Engineer: The binder, an antibody Fv, covers an acidic helix and nearby loops on a minor tail protein.

The target sequence is: MSTVYLILNETTFIGTDQVTTEPVEVYDNLQGAMDWIHDLAQDNDVLVEDDANSVYIPPAEGIETDEYYIIEMELKS

The starting design is: VH: QVQLKESGPDLVQPSQTLSLTCTVSGFFLSAHHVHWVRQPPGKGLEWVGTLWSSGSANYNSALKSRLSISRDTSKNQVFLKLSSLETEDTAMYYCTRPPKGPPRRYGLKYWGQGTSVTVSS VL: DIQMTQTTSSLSASLGDRVTFSCRASQDIDKELNWYQQKPDGTVKLLIFYASTLQSGVPSRFSGSGSGTDYSLTIANLEQEDFATYFCQQSYDDSLTFGSGTKLEIK

The predicted pose of the binder on its target:
């Protein structure tokens, strides 16, 4: 009945095909989730992607890509 | 652009309560941790306490019985209250914030300019 | 609490010199150590985080190293603006302990 917005962190690793995806945060409004993404981008001195819903941050050692993005879901009762 | 600015009285008396405000801009306060750090004259930096993004707080154990940290997210303000003041509470007080990202990987990127507090009769 | 020790309270150096600051933790902090510069006017600036990662906008003459309990900050080719006080700080646990600081003075 209500829409929620999840922030996911997707990580790929150097030297392997391994990918992990983890939930980070949930908002009941899109703007809250977008603000979270924009703050993350600002703090890491990177730009959000063209869709304004995702960002890549500089990866830590051993990580190939480190992405945060928003998905929309319905909260079932 | 992220900004933090401390404000409050510059002179207070022993036994009174110190009330400081950290006014923030350029970010959404409810999504970030904010720390208070102080520096007594001629001494080093001392962590005072942390307000977590959840709204809960951790305090320096030496100050915990006299200390309260809270916020008003609608006004972009974090508050520090330190009761039963002593002359040893004389210090420069800073609010500071780490970047958002992997926890504990980052230092305190954003600092206020500090506000000077003197506790003297 | 994790104690951070900076045993040298002050260093004297000349423009163009290379200086190294030392910091020791009371336990292994797994490179979760940061370095700050404090100018005489009280302004605090993050220089290095995670032992060796240079904060954006910080000149490359600054570098950090170390692991376990022993960490250092090095400044090559000292400039006038580098004469300040330098603090290490652990972020391994929530208590965020700072070292006592080392003041760099012009010789």
């Amino acid at each position: 009945m209500s829409t929620v917005y999840l922030i996911l962190n997707e990580t790929t690793f150097i030297g392997t095909d391994q990918v992990t995806t983890e939930p980070v945060e949930v908002y009941d409004n899109l703007q809250g989730a977008m603000d979270w993404i924009h703050d993350l981008a600002q703090d890491n001195d990177v730009l959000v992607e063209d869709d304004a819903n995702s960002v890549y941050i500089p990866p830590a050692e051993g990580i190939e890509t480190d992405e945060y993005y928003i998905i929309e879901m319905e909260l079932k009762s | 652009q992220v900004q933090l600015k401390e404000s409050g009285p510059d002179l207070v008396q022993p036994s009174q309560t110190l009330s400081l405000t950290c006014t923030v801009s350029g970010f959404f306060l409810s999504a970030h941790h904010v720390h208070w750090v102080r520096q007594p004259p001629g001494k080093g930096l001392e962590w005072v306490g942390t307000l977590w993004s959840s709204g809960s707080a951790n305090y320096n154990s030496a100050l915990k019985s006299r200390l309260s940290i809270s916020r008003d997210t609608s006004k972009n303000q974090v508050f520090l209250k330190l009761s039963s003041l002593e002359t040893e509470d004389t210090a420069m007080y800073y609010c500071t914030r780490p970047p958002k990202g992997p926890p504990r990987r980052y230092g305190l990127k954003y600092w206020g300019q500090g506000t000077s507090v003197t506790v003297s009769s | 609490d994790i104690q951070m020790t900076q045993t040298t309270s002050s260093l004297s150096a000349s423009l163009g010199d290379r200086v190294t600051f030392s910091c020791r933790a009371s336990q292994d902090i797994d490179k979760e150590l940061n370095w700050y510069q404090q100018k005489p006017d009280g302004t605090v600036k993050l220089l290095i985080f995670y032992a060796s990662t240079l904060q954006s906008g910080v000149p490359s003459r600054f570098s950090g190293s170390g692991s376990g309990t022993d960490y250092s900050l090095t400044i090559a080719n000292l400039e006038q603006e580098d004469f300040a006080t330098y603090f290490c700080q652990q972020s391994y646990d929530d208590s965020l302990t700072f070292g006592s600081g080392t003041k760099l003075e012009i010789k």

Analyst: Numbering runs sequentially along each chain. All structures and outcomes here are computed, and none is measured. The starting design, our first reference, meets the target mainly through heavy-chain CDR-H3, with several contacts converging on target Asp43.

Engineer: Is heavy-chain His32 to Tyr worth pursuing for binding?

Analyst: No, it is predicted to bind worse. His32, in CDR-H1, hydrogen-bonds to target Asp39 and rests against it. The mutant has no reliable pose, but the longer tyrosine may overshoot that partner.

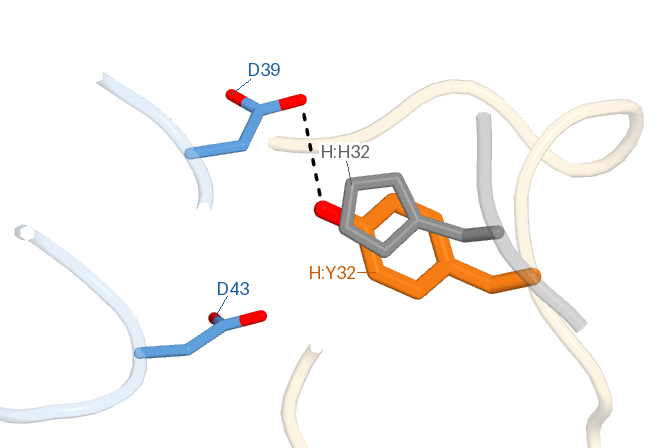
Heavy-chain His32 to Tyr near target Asp39 and Asp43, with the old side chain gray, the new one orange and target residues blue. The close-ups each come from a single predicted structure, whose polar contacts are dashed; the text counts only contacts that most of the models share.

Engineer: Which binds more tightly, the heavy-chain Arg97 to Tyr mutant or the reference?

Analyst: The reference, by prediction. Arg97, at the base of CDR-H3, forms a salt bridge with target Asp43. Neutral tyrosine cannot, which may be why the mutant's placement is uncertain.

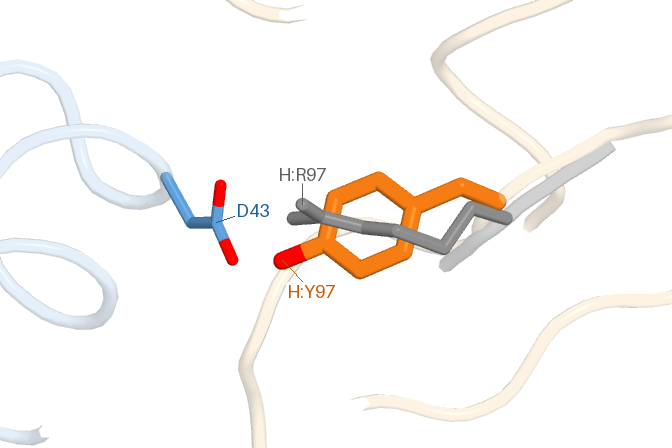
Heavy-chain Arg97 to Tyr, overlaid on the reference pose, beside target Asp43.

Engineer: Does heavy-chain Tyr110 to Lys make the binder stickier?

Analyst: No, less sticky in the model, with no dependable pose. Tyr110, in CDR-H3, both hydrogen-bonds to target Asp43 and lies against it. Lysine offers a complementary charge, but that apparently cannot replace the ring and hydroxyl.

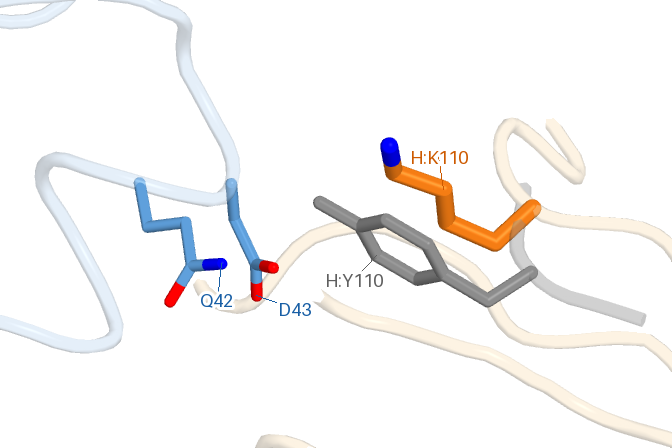
Heavy-chain Tyr110 to Lys beside target Gln42 and Asp43.

Engineer: Does heavy-chain Tyr110 to Asn make the association less stable?

Analyst: Yes, it is expected to be less stable, and the pose is unresolved. Asparagine can hydrogen-bond, but probably lacks tyrosine's reach and flat surface against target Asp43.

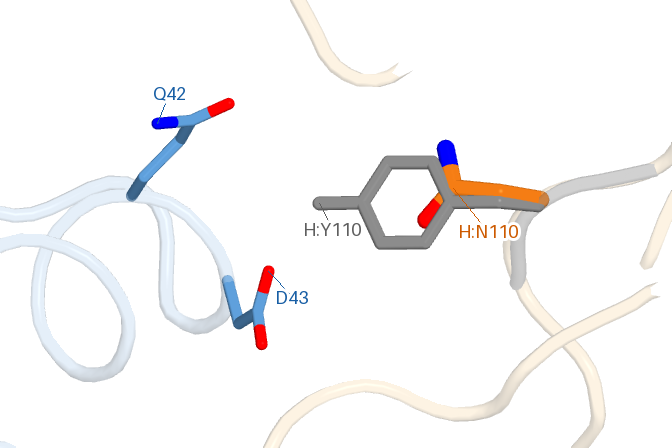
Heavy-chain Tyr110 to Asn, overlaid on the reference pose, near target Gln42 and Asp43.

Engineer: If built, would heavy-chain Lys100 to Tyr beat the reference?

Analyst: Probably not; it is predicted to fall short. Lys100, in CDR-H3, lies along target Trp36, Asp39 and Leu40, with a backbone hydrogen bond to target Asp43. A rigid, neutral ring may suit this partly greasy, partly acidic patch less well, though no clear pose emerges.

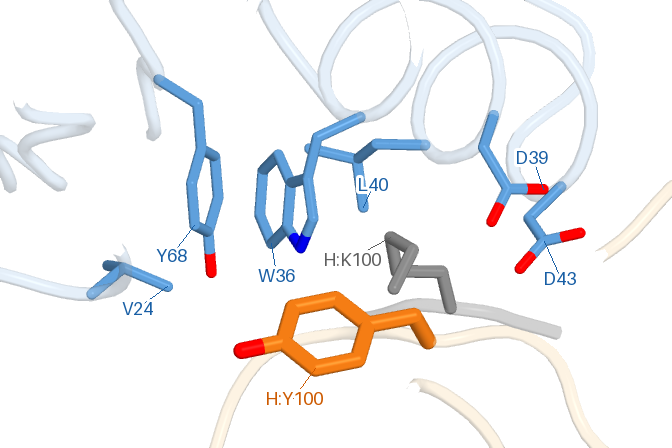
Heavy-chain Lys100 to Tyr among target Val24, Trp36, Asp39, Leu40, Asp43 and Tyr68.

Engineer: Is heavy-chain Arg97 to Asn worth pursuing?

Analyst: No, computed binding is worse, without a trustworthy pose. Both a large and a small neutral replacement now fall behind, suggesting that the salt bridge to target Asp43 matters.

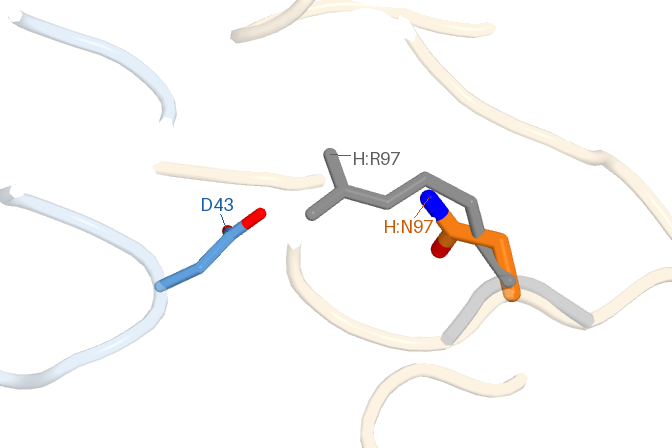
Heavy-chain Arg97 to Asn, overlaid on the reference pose, beside target Asp43.

Engineer: Between heavy-chain Lys100 to Asn and the reference, which holds tighter?

Analyst: The model favors the reference and cannot firmly place the mutant. Asparagine presumably lacks both the length to cover target Trp36 and Leu40 and the charge to complement target Asp39.

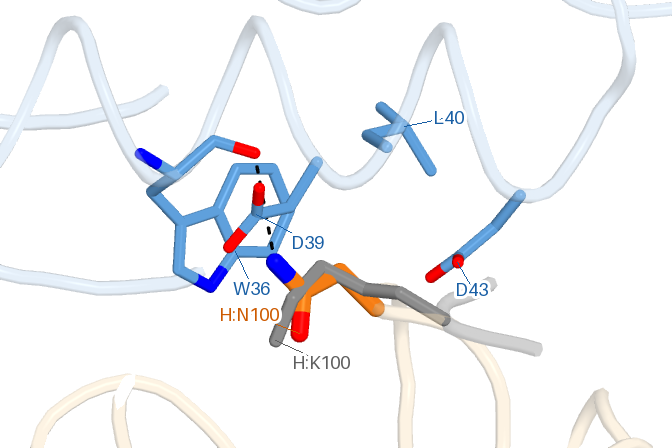
Heavy-chain Lys100 to Asn near target Trp36, Asp39, Leu40 and Asp43.

Engineer: Does heavy-chain Gly101 to Lys make it stickier?

Analyst: No, it is predicted to be less sticky. Gly101 only grazes target Leu40, and the mutant's pose is uncertain, so contacts explain little. CDR-H3 may need glycine's small size or backbone freedom here.

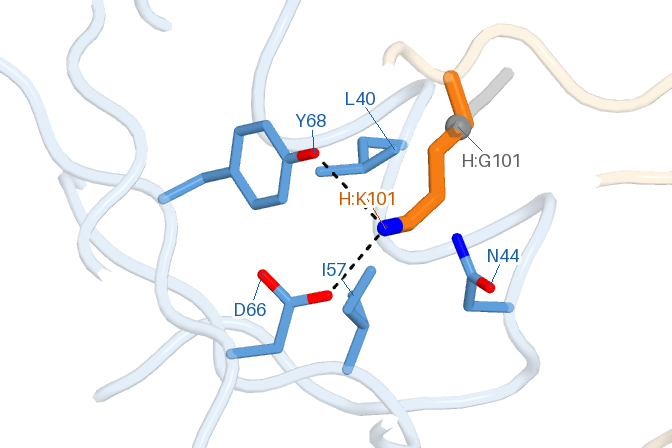
Heavy-chain Gly101 to Lys near target Leu40, Asn44, Ile57, Asp66 and Tyr68.

Engineer: Does heavy-chain Lys100 to Pro destabilize the association?

Analyst: Yes, modelled stability drops, and no convincing pose remains. Proline constrains the backbone and, like tyrosine and asparagine, removes the flexible, charged chain along the target helix. That shared loss may explain all three results.

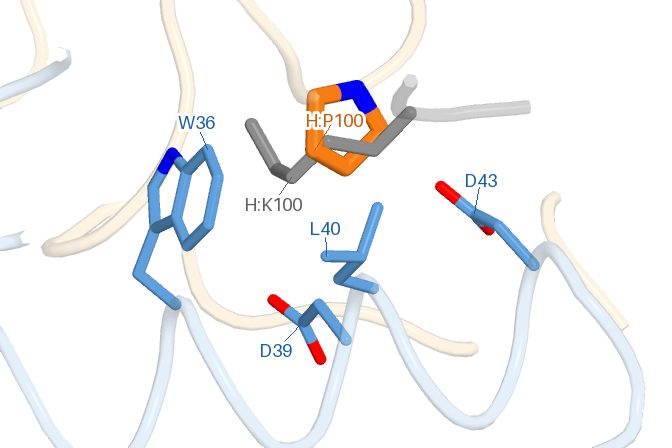
Heavy-chain Lys100 to Pro near target Trp36, Asp39, Leu40 and Asp43.

Engineer: Assuming heavy-chain Arg104 to Tyr were built, would it outbind the reference?

Analyst: Most likely, yes, by a large predicted margin. Arg104, in CDR-H3, has no lasting target contact. Tyrosine settles against target Pro59, Ala60 and Ile63 and hydrogen-bonds to target Asp66, so its ring seems to suit the nonpolar patch and its hydroxyl the adjoining acid.

Nearby, heavy-chain Pro102 gains contact with target Tyr68. Heavy-chain Arg105 now touches and hydrogen-bonds to target Asn44, while heavy-chain Tyr106 loses its bond to that residue. This mutant becomes the reference.

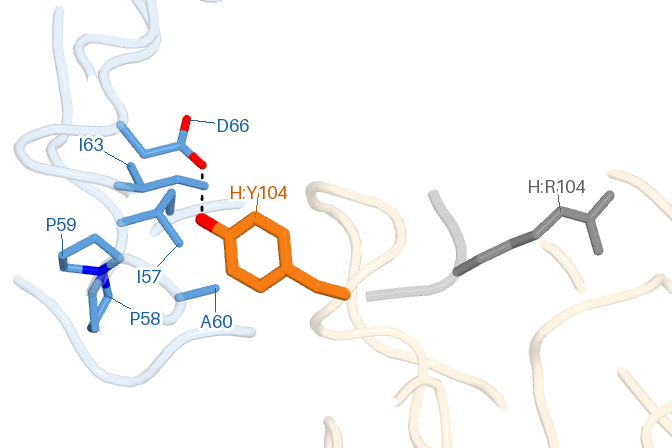
Heavy-chain Arg104 to Tyr, with the earlier binder overlaid on the mutant's pose, near target Ile57, Pro58, Pro59, Ala60, Ile63 and Asp66.

Engineer: Is heavy-chain Ala57 to Thr worth pursuing?

Analyst: Not for binding, which is predicted to stay about the same. Neither residue at this CDR-H2 position keeps contact with the target, and the reference retains alanine.

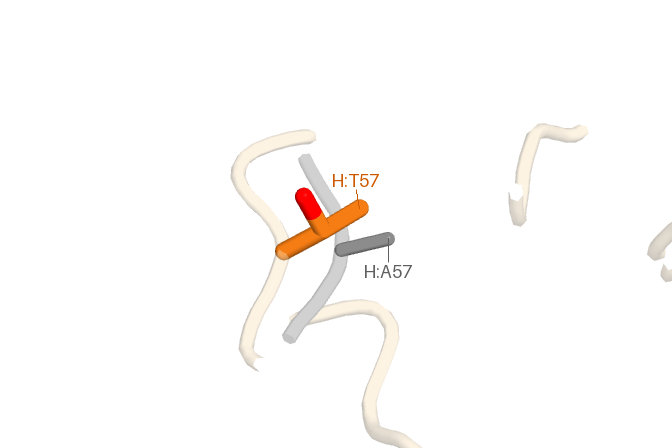
Heavy-chain Ala57 to Thr, with no target residue close enough to draw.

Engineer: Compare heavy-chain Tyr110 to Ser with the reference: which binds more tightly?

Analyst: The reference, by a wide computed margin. The mutant has no settled pose. Serine keeps a hydroxyl but probably cannot reach or cover target Asp43 as tyrosine does.

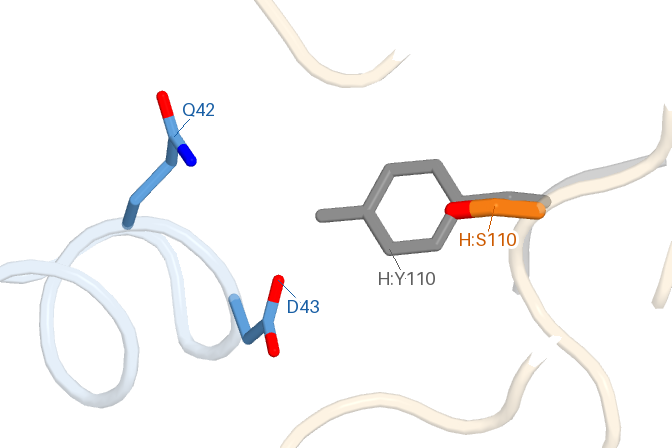
Heavy-chain Tyr110 to Ser near target Gln42 and Asp43.

Engineer: Does heavy-chain Tyr104 to Asp make the binder stickier?

Analyst: No, far less sticky by prediction, with no reliable placement. Aspartate gives up the ring against target Pro59, Ala60 and Ile63, and its charge may be repelled by target Asp66.

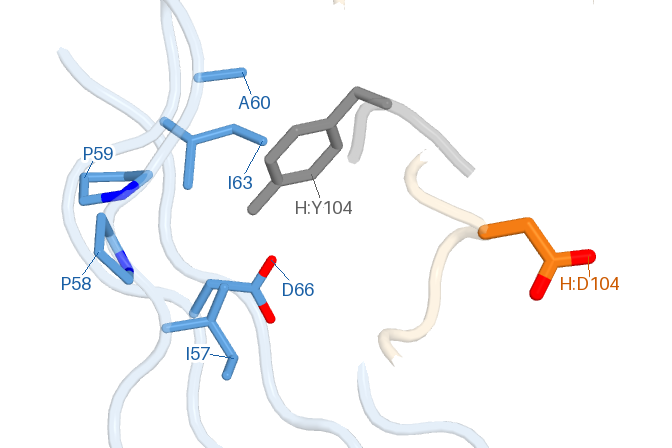
Heavy-chain Tyr104 to Asp, overlaid on the reference pose, near target Ile57, Pro58, Pro59, Ala60, Ile63 and Asp66.

Engineer: Does heavy-chain Tyr110 to His make the association less stable?

Analyst: Yes, much less stable in the model, and the pose is doubtful. Even a polar ring falls short. With lysine, asparagine and serine also worse, target Asp43 seems to favor tyrosine's combination of ring and far-reaching hydroxyl.

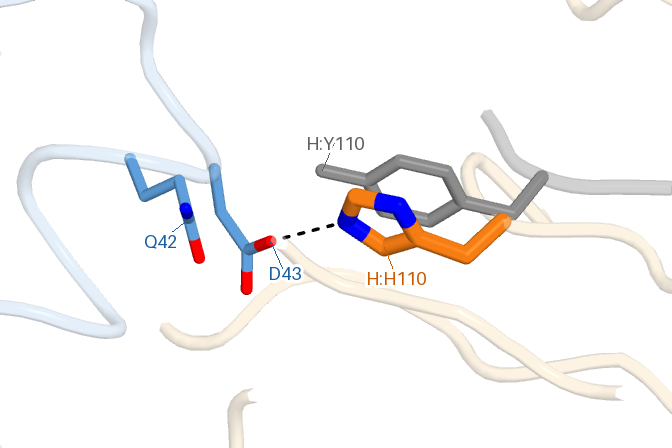
Heavy-chain Tyr110 to His near target Gln42 and Asp43.

Engineer: If built, would light-chain Glu32 to Arg beat the reference?

Analyst: Most likely, yes; predicted binding improves, and it becomes the reference. Neither side chain at this CDR-L1 position contacts the target steadily, so direct contacts don't explain the gain. Reversing the charge may improve longer-range attraction to the acidic surface.

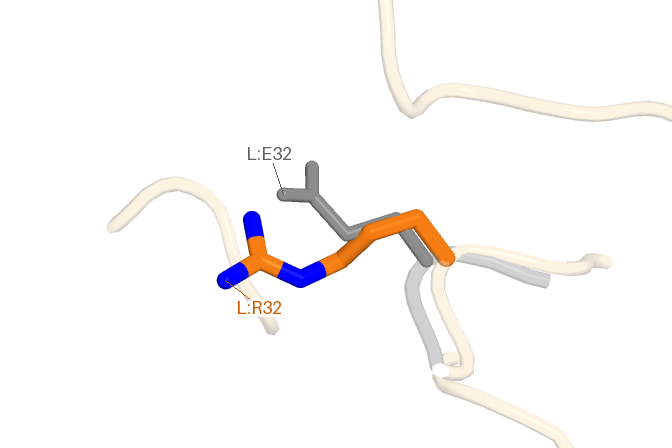
Light-chain Glu32 to Arg, with no target residue close enough to draw.

Engineer: Which design is best overall?

Analyst: The one carrying heavy-chain Arg104 to Tyr and light-chain Glu32 to Arg. It is predicted to bind far better than the start, with a confidently modelled interface.

Its sequence is: VH: QVQLKESGPDLVQPSQTLSLTCTVSGFFLSAHHVHWVRQPPGKGLEWVGTLWSSGSANYNSALKSRLSISRDTSKNQVFLKLSSLETEDTAMYYCTRPPKGPPYRYGLKYWGQGTSVTVSS VL: DIQMTQTTSSLSASLGDRVTFSCRASQDIDKRLNWYQQKPDGTVKLLIFYASTLQSGVPSRFSGSGSGTDYSLTIANLEQEDFATYFCQQSYDDSLTFGSGTKLEIK

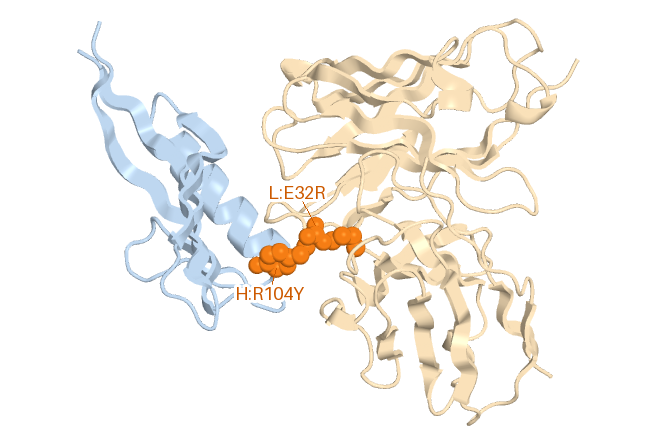
The final complex, with the target pale blue, the binder pale orange and side chains differing from the start as orange spheres.

Engineer: So what does this target want from a binder?

Analyst: Along the helix, the predictions favor heavy-chain His32 bonding to target Asp39, heavy-chain Arg97 and Tyr110 holding target Asp43, and a long, positive heavy-chain Lys100 across target Trp36, Asp39 and Leu40. At the target's Pro59 to Asp66 stretch, they favor a ring with a hydrogen-bonding tip, as in heavy-chain Tyr104.

Supporting contacts, not probed by substitution, include heavy-chain Arg105 with target Asn44, heavy-chain Lys109 with target Asp45, and light-chain Lys31 with target Glu61.

Positive charge is favored over negative at light-chain position 32, but it is no general remedy: lysine is disfavored at heavy-chain positions 101 and 110. The predictions also argue against an acid at heavy-chain 104, neutral replacements at heavy-chain 97 and 100, and giving up the tyrosine at heavy-chain 110.